# Mutating a minibinder against FliW

The target was the flagellar assembly factor FliW from Betaproteobacteria.

Target sequence: MQTLNTRFGEIEIDPETVLTFPRGMPGFEDCTRYKLLHEEQPNPRVRWLQSLDDADLSFSLVQVEHLGLSYEVSLSDEECALIELEQAEDAVLLLLLSRPFEEGREISANTQAPVVLNIKSRKALQKTGIRADIVFRS

Starting binder sequence: NLISEKFFEEPQEGFVDLMIELKEKFKTPEEKEQLKQIKKNVYEILEEAFPEFFEKNFDEFKEYMDRRLQ

All structures and binding effects described here were computed, not measured in a laboratory.

## 1. p.Ile3Ser and p.Pro11Asp

The first candidate changed the binder's Ile3, a loop residue with no steady contact, and Pro11, which lay against target Leu97 from helix 1. Predicted binding was about the same, so the starting design remained the baseline. Ser3 stayed free, while Asp11 hydrogen-bonded to target Ser60 in a shifted pose, perhaps an even trade of nonpolar for polar contact.

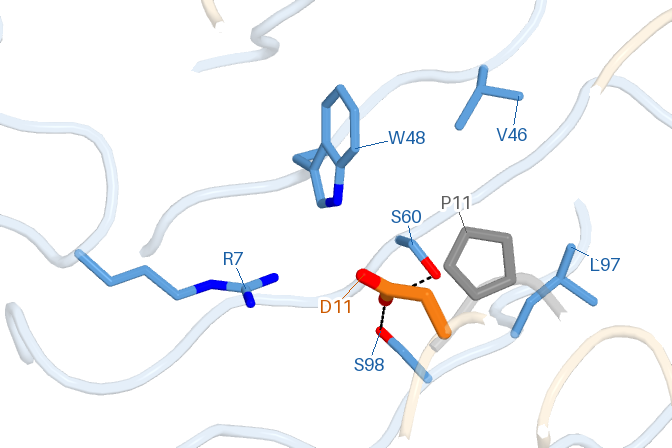
p.Pro11Asp, with the old side chain gray, the new one orange, and target residues including Ser60 and Leu97 blue. In every panel, a dashed line is a polar contact in that particular model; only those that persist from model to model count as bonds in the text.

## 2. p.Phe15His and p.Ala49Leu

Binder Phe15 had packed against target Val62 and Leu97, and binder Ala49 against target Val46. The candidate ranked worse and could not be placed reliably. Histidine may have been too polar for that hydrophobic patch, or leucine too bulky to replace alanine.

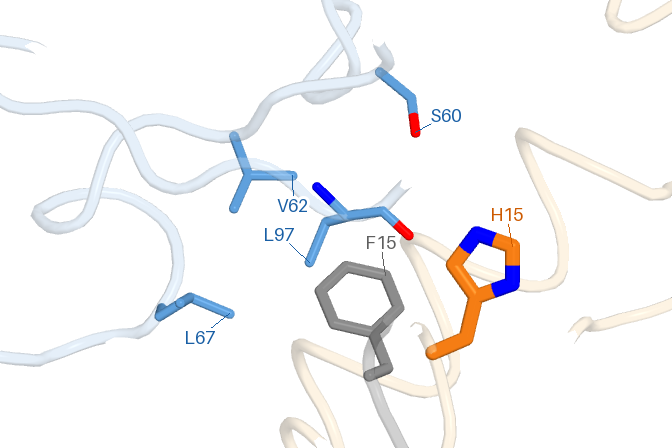
p.Phe15His with target Ser60, Val62, Leu67 and Leu97.

## 3. p.Glu10Asp and p.Glu13Phe

Binder Glu10 had grazed target Leu97 and Ser98, while binder Glu13 had no lasting partner. The ranking hardly moved, and the baseline stood. In a shifted pose, Asp10 made no steady contact and Phe13 rested on target Thr111 and Gln112. The added packing brought no evident net benefit.

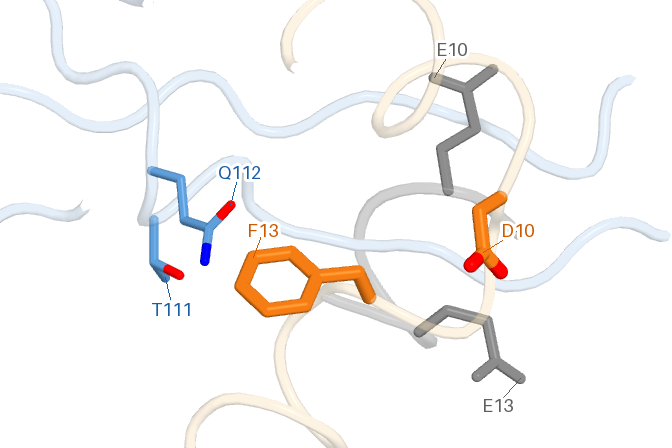
p.Glu13Phe and p.Glu10Asp with target Thr111 and Gln112, the old binder laid onto the new pose.

## 4. p.Phe7Leu, p.Glu13Ile, p.Phe15Arg and p.Lys25Arg

Of these binder residues, only Phe15 had steadily engaged the target, at Val62 and Leu97. The set was predicted to impair binding, and no dependable pose emerged. Placing charged arginine against hydrocarbon side chains was a plausible cause, although it was not tested alone.

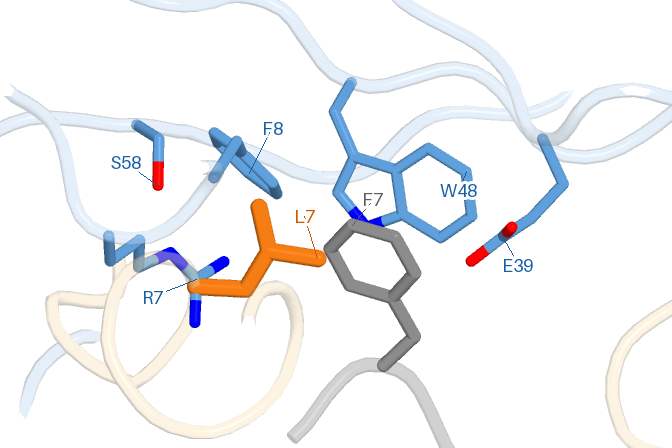
p.Phe7Leu with target Arg7, Phe8 and Trp48, the variant laid onto the earlier pose.

## 5. p.Lys6Glu and p.Phe7Asp

Neither Lys6 nor Phe7 of the binder had held a stable contact. Making both acidic left predicted binding essentially unchanged, and neither mutation was kept. Glu6 remained free and Asp7 only brushed target Arg7, probably too lightly for the opposite charges to matter.

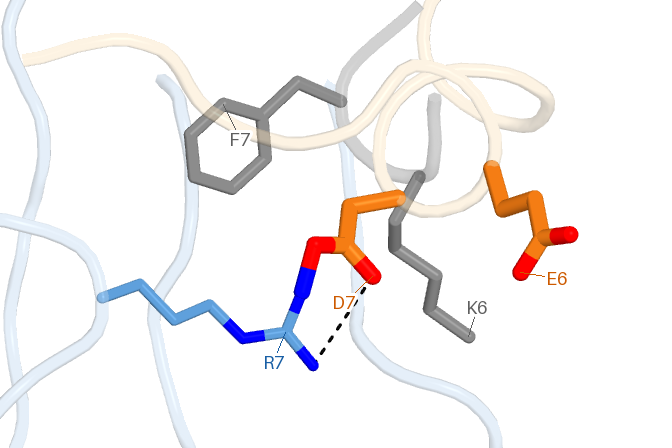
p.Phe7Asp and p.Lys6Glu with target Arg7, the old binder laid onto the new pose.

## 6. p.Pro11Val and p.Phe50Leu

Binder Pro11 had leaned on target Leu97, whereas binder Phe50, in a loop, had no steady partner. This candidate ranked far better and became the baseline.

The pose shifted, and Val11 settled on target Val46 and Trp48. Binder Leu2 now reached target Phe8, His38 and Glu39, although binder Phe26 left target Phe136. Valine offers a branched hydrophobic surface and the backbone NH that proline lacks, which may have helped seat helix 1 and the N-terminus. Leu50 made no steady contact, but an indirect contribution could not be excluded.

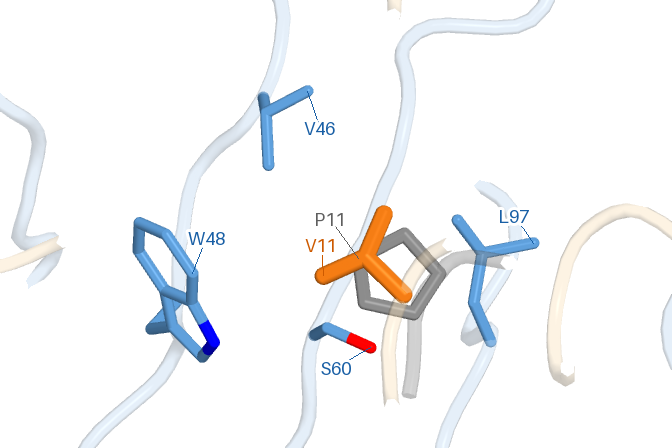
p.Pro11Val with target Val46, Trp48, Ser60 and Leu97.

## 7. p.Phe15Lys and p.Asp17Glu

Binder Phe15 had covered target Val62 and Leu97, and binder Asp17 had formed a salt bridge with target Arg99. The pair was predicted to weaken binding greatly, leaving no trustworthy pose. Since glutamate preserved the charge at position 17, suspicion again fell on a polar replacement for Phe15.

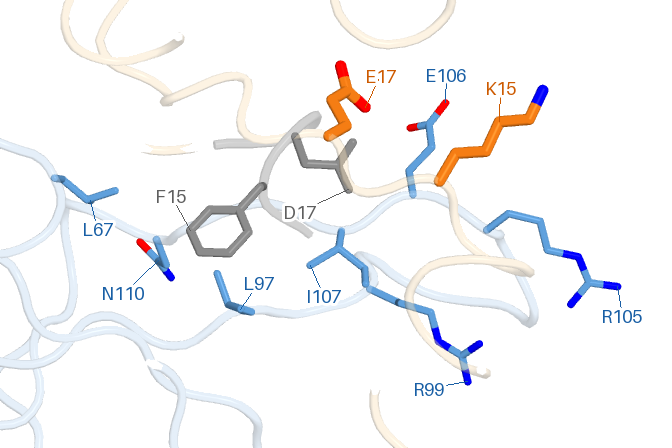
p.Asp17Glu and p.Phe15Lys with target residues including Leu67, Leu97 and Arg99.

## 8. p.Asn1Ser, p.Glu21Gln, p.Glu31Gln and p.Glu48Asp

In the binder, Asn1 had skimmed target Glu39, and Glu21 had touched target Asn110 and hydrogen-bonded to target Thr111. Binder Glu31 had been free, and Glu48 had bonded to target Gln41 and Arg45. The mutations were predicted to improve binding, and all were carried forward.

Ser1 hydrogen-bonded to target Glu39. Gln21 kept its bonds to target Thr111 and added one to the backbone of target Ala109, plausibly because an amide can donate hydrogen bonds where a carboxylate cannot. Gln31 met target Phe136, and Asp48 retained its predecessor's partners. No single mutation could be credited.

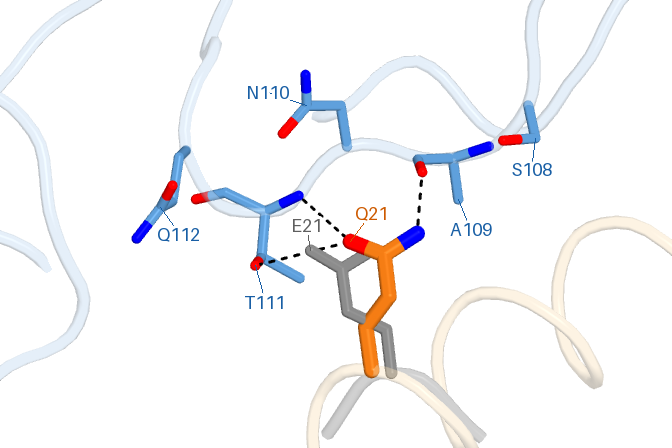
p.Glu21Gln with target Ser108 through Gln112.

## 9. p.Phe7Met and p.Glu44Asp

By now binder Phe7 lay on target Arg7 and Phe8, and binder Glu44 made a backbone hydrogen bond to target Arg45. The candidate ranked better and became the baseline. Both new residues kept those contacts, while binder Ile3 gained target Phe8 and binder Ala49 regained target Val46. Flexible methionine may have let the N-terminus settle, but the contacts did not establish a cause.

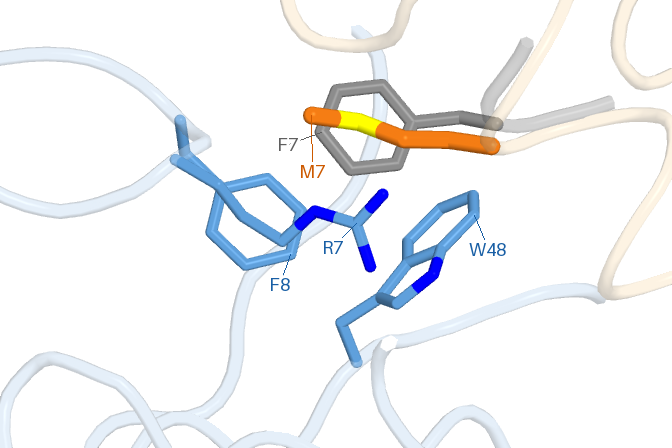
p.Phe7Met with target Arg7, Phe8 and Trp48.

## 10. p.Ser1Lys, p.Leu2Asn, p.Gln21Thr and p.Asp48Glu

Binder Ser1 and Leu2 had bonded to target Glu39, with Leu2 also tucked against target Phe8, Leu37 and His38. Binder Gln21 had held target Ala109 and Thr111, and binder Asp48 target Gln41 and Arg45. The candidate ranked far worse.

Lys1 and Asn2 disengaged, Thr21 switched to target Gln112, and Glu48 kept only the salt bridge to target Arg45. Releasing the N-terminus and the Gln21 hydrogen bonds together probably accounted for the drop.

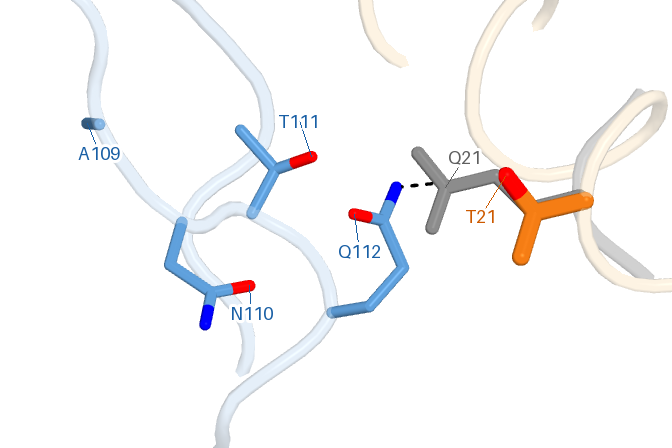
p.Gln21Thr with target Ala109 through Gln112.

## 11. p.Val11Pro and p.Gln21Glu

These mutations restored two starting residues where binder Val11 had touched target Val46 and Trp48, and binder Gln21 target Ala109 and Thr111. They were predicted to impair binding severely. Pro11 kept valine's partners, but the pose shifted, binder Ser1 and Leu2 lost contacts, and Glu21 lacked the bond to target Ala109. Position 11 may therefore have mattered for backbone placement as well as packing.

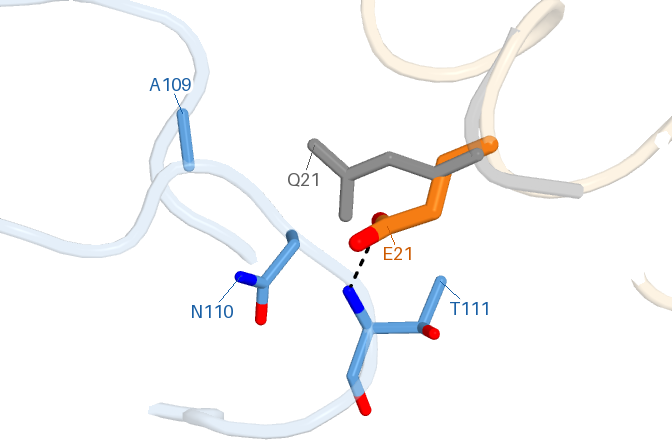
p.Gln21Glu with target Ala109, Asn110 and Thr111.

## 12. p.Glu10Gln and p.Asn41Pro

Binder Glu10 had formed a salt bridge with target Arg7, and binder Asn41 a hydrogen bond to the backbone of target Leu67. The candidate ranked worse. Gln10 moved to target Pro100, Phe101 and Ile107, while Pro41 touched target Leu67 without bonding. Either lost polar link could have counted, and proline may also have strained helix 2.

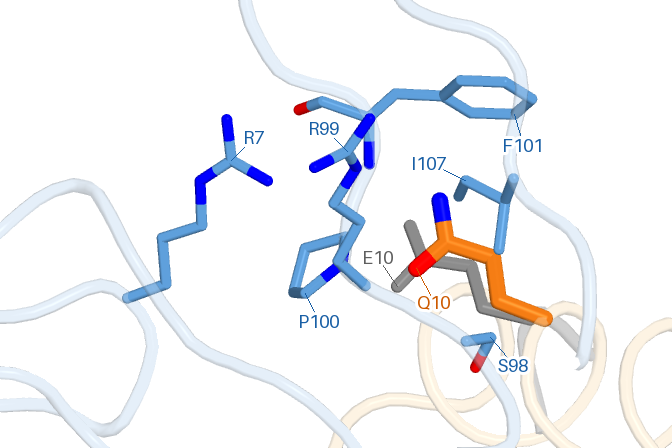
p.Glu10Gln with target residues including Arg7, Pro100, Phe101 and Ile107.

## 13. p.Leu2Tyr and p.Glu10Leu

Binder Leu2 had engaged target Phe8, Leu37, His38 and Glu39, while binder Glu10 had paired with target Arg7. The mutations were predicted to weaken binding. Tyr2 retained only target Phe8, suggesting that its ring fitted poorly. Leu10 lay on target Phe101, with no charge to sustain the salt bridge.

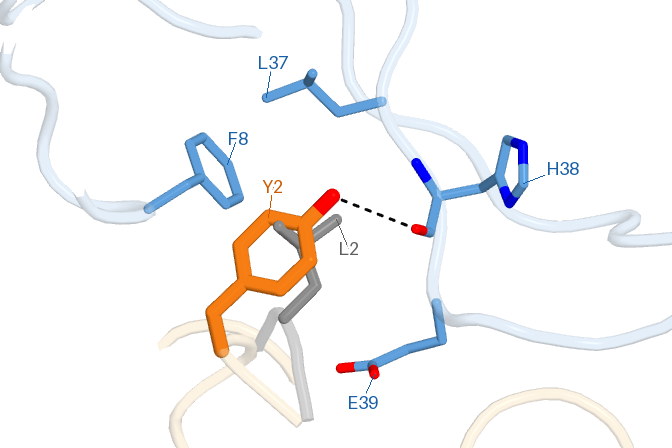
p.Leu2Tyr with target Phe8, Leu37, His38 and Glu39.

## 14. p.Gln21Tyr, p.Lys25Trp, p.Ile38Leu and p.Ile45Trp

On binder helix 1, Gln21 had bonded to target Ala109 and Thr111, and Lys25 had paired with target Asp133. On helix 2, Ile38 had grazed target Leu67 through Leu69, and Ile45 had rested on target Arg45 and His66. This candidate ranked far worse.

In a shifted pose, Tyr21 and Trp25 lay on target Arg131, Leu38 met target Leu69 and Phe136, and Trp45 spanned target Arg45, Val46, Val62 and Leu67. The extra packing apparently could not repay the lost polar bonds and the withdrawal of binder Ile3 from target Phe8 and Glu39.

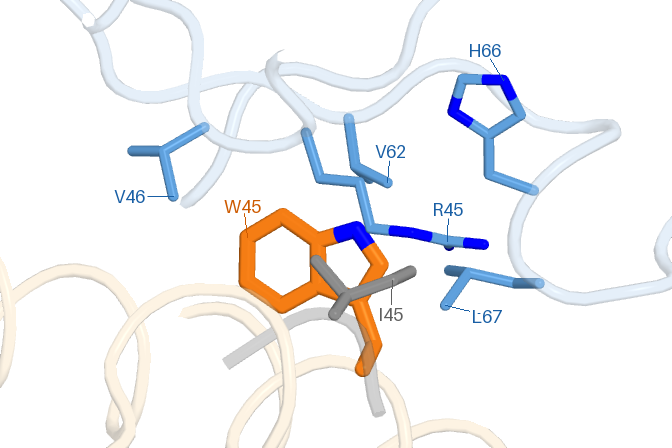
p.Ile45Trp with target Arg45, Val46, Val62, His66 and Leu67.

## 15. p.Met7Tyr, p.Gly14Trp, p.Phe26Ile and p.Gln34Tyr

Binder Met7 had contacted target Arg7 and Phe8, and binder Phe26 target Leu69, Ile134 and Phe136. Binder Gly14 had just reached target Leu97 and Ala109, and binder Gln34 target Phe136. Predicted binding weakened sharply.

Trp14 pressed on target Leu95, Leu97 and Ala109, and Tyr34 bonded to the backbone of target Gly68. However, Tyr7 lost target Phe8 and Ile26 disengaged. Tryptophan may also have crowded its neighbor Phe15, which lost target Val62.

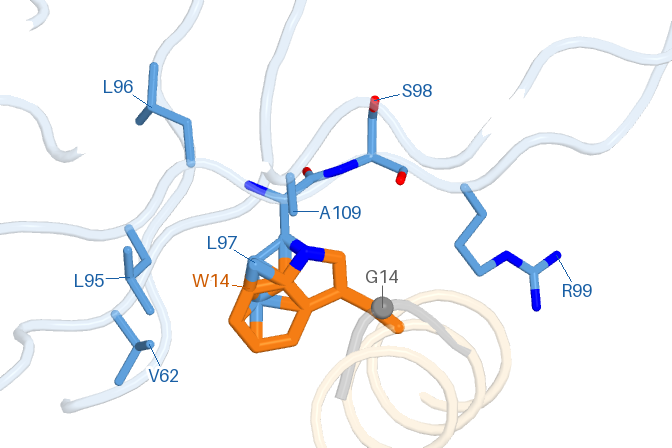
p.Gly14Trp with target residues including Val62, Leu95, Leu97 and Ala109.

## 16. p.Asn41Phe and p.Ile45Asn

Binder Asn41 had bonded to the backbone of target Leu67, and binder Ile45 had packed against target Arg45 and His66. The candidate ranked far worse. It adopted a different pose, with Phe41 unengaged and Asn45 making a backbone hydrogen bond to target Arg99. Reversing the polar and nonpolar pattern probably removed helix 2's footing.

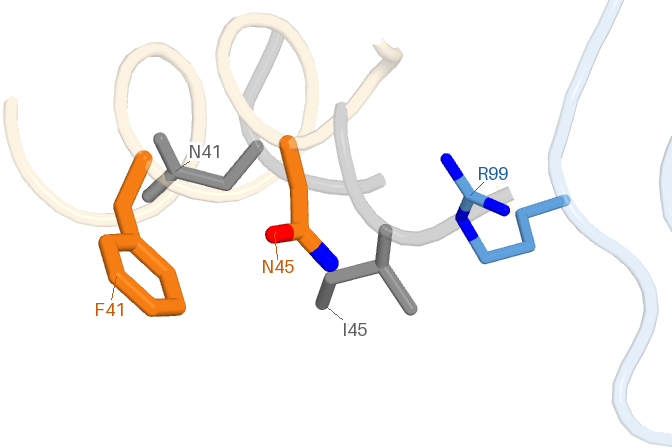
p.Ile45Asn and p.Asn41Phe with target Arg99, the old binder laid onto the new pose.

## 17. p.Val11Leu, p.Phe15Leu, p.Lys25Ala and p.Gln34Thr

Binder Val11 had touched target Val46 and Trp48, and binder Phe15 target Val62 and Leu97. Binder Lys25 had held target Asp133 and Ile134, while binder Gln34 had brushed target Phe136. The set was predicted to impair binding. Leu11 kept only target Val46, Leu15 only target Leu97, and Ala25 and Thr34 had no steady partners. Shape seemed to matter alongside hydrophobicity, though the lost Lys25 salt bridge could also have contributed.

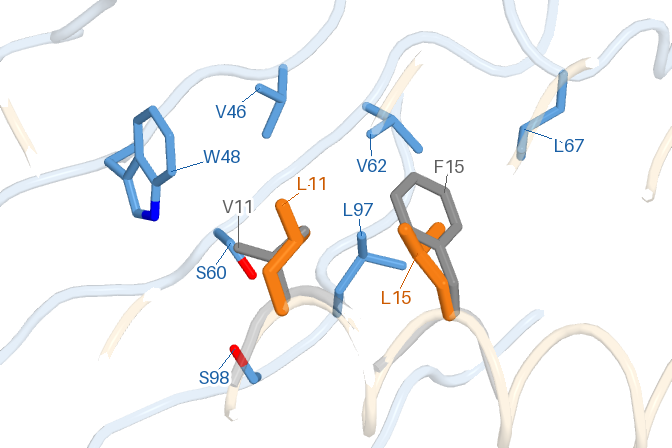
p.Val11Leu and p.Phe15Leu with target residues including Val46, Trp48, Val62 and Leu97.

## 18. p.Glu10Tyr and p.Val42Gln

Binder Glu10 had paired with target Arg7, and binder Val42 had lightly touched target Leu67. The candidate ranked far worse. It docked differently, with Tyr10 free and Gln42 against target Ser98 and Arg99. The missing salt bridge, or a polar residue disturbing helix 2, may have disfavored the earlier pose.

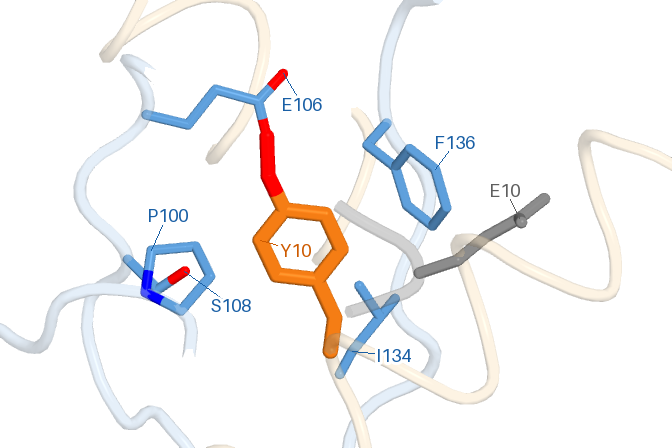
p.Glu10Tyr with target Pro100, Glu106, Ser108, Ile134 and Phe136, the old binder laid onto the new pose.

## 19. p.Glu10Lys and p.Leu18Ala

Binder Glu10 had balanced the charge of target Arg7, and binder Leu18 had lain against target Leu67 and Thr111. The mutations were predicted to weaken binding greatly, and no reliable placement was found. Lysine may have repelled the arginine, while alanine was probably too small to fill leucine's space.

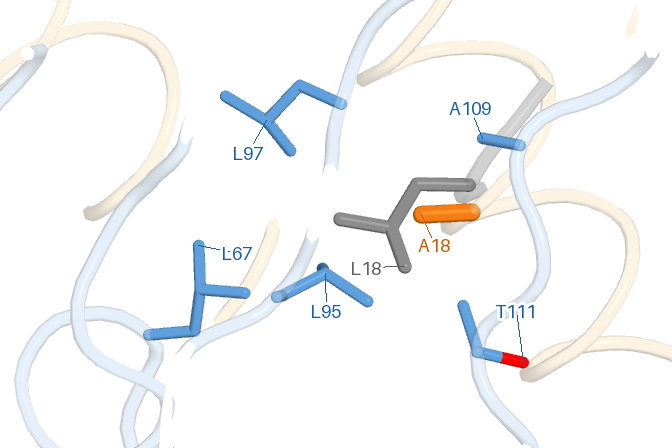
p.Leu18Ala with target residues including Leu67, Leu95 and Thr111.

## The final design

Candidate 9 was the best overall and ranked far better than the start, with a confidently predicted interface. It carried p.Asn1Ser, p.Phe7Met, p.Pro11Val, p.Glu21Gln, p.Glu31Gln, p.Glu44Asp, p.Glu48Asp and p.Phe50Leu.

Final binder sequence: SLISEKMFEEVQEGFVDLMIQLKEKFKTPEQKEQLKQIKKNVYDILEDALPEFFEKNFDEFKEYMDRRLQ

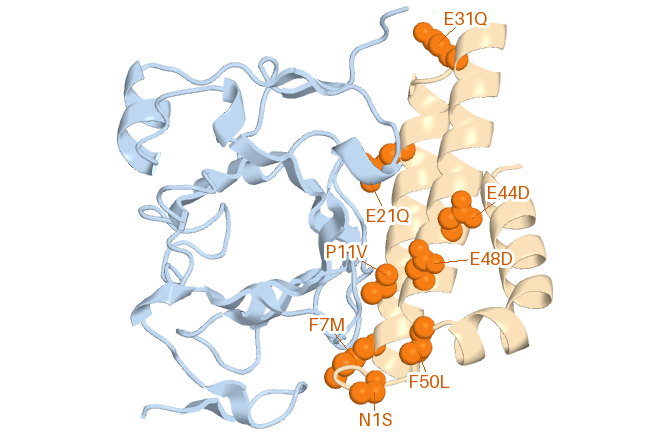
The final complex, with the target pale blue, the binder pale orange, and side chains that differ from the start as orange spheres.

## What FliW wants from a binder

The predictions favored a closely fitted hydrophobic face on binder helix 1: Val11 on target Val46 and Trp48, Phe15 on target Val62 and Leu97, and Leu18 on target Leu67 and Thr111. At one end, binder Leu2, Ile3 and Met7 gathered around target Phe8. At the other, aromatic binder Phe26 covered target Leu69, Ile134 and Phe136.

Around that face, they favored matched polar groups. The amides of binder Gln21 and Asn41 bonded to the target backbone, and binder Ser1 to target Glu39. Binder Glu10, Lys25 and Asp48 complemented the charges of target Arg7, Asp133 and Arg45, respectively.

Because mutations came in groups, each positional preference remained an inference. The predictions argued against polar or charged residues at binder position 15, proline at 11 or 41, losing Leu2 or the acid at 10, and adding bulky aromatics at the expense of existing hydrogen bonds, salt bridges or N-terminal packing.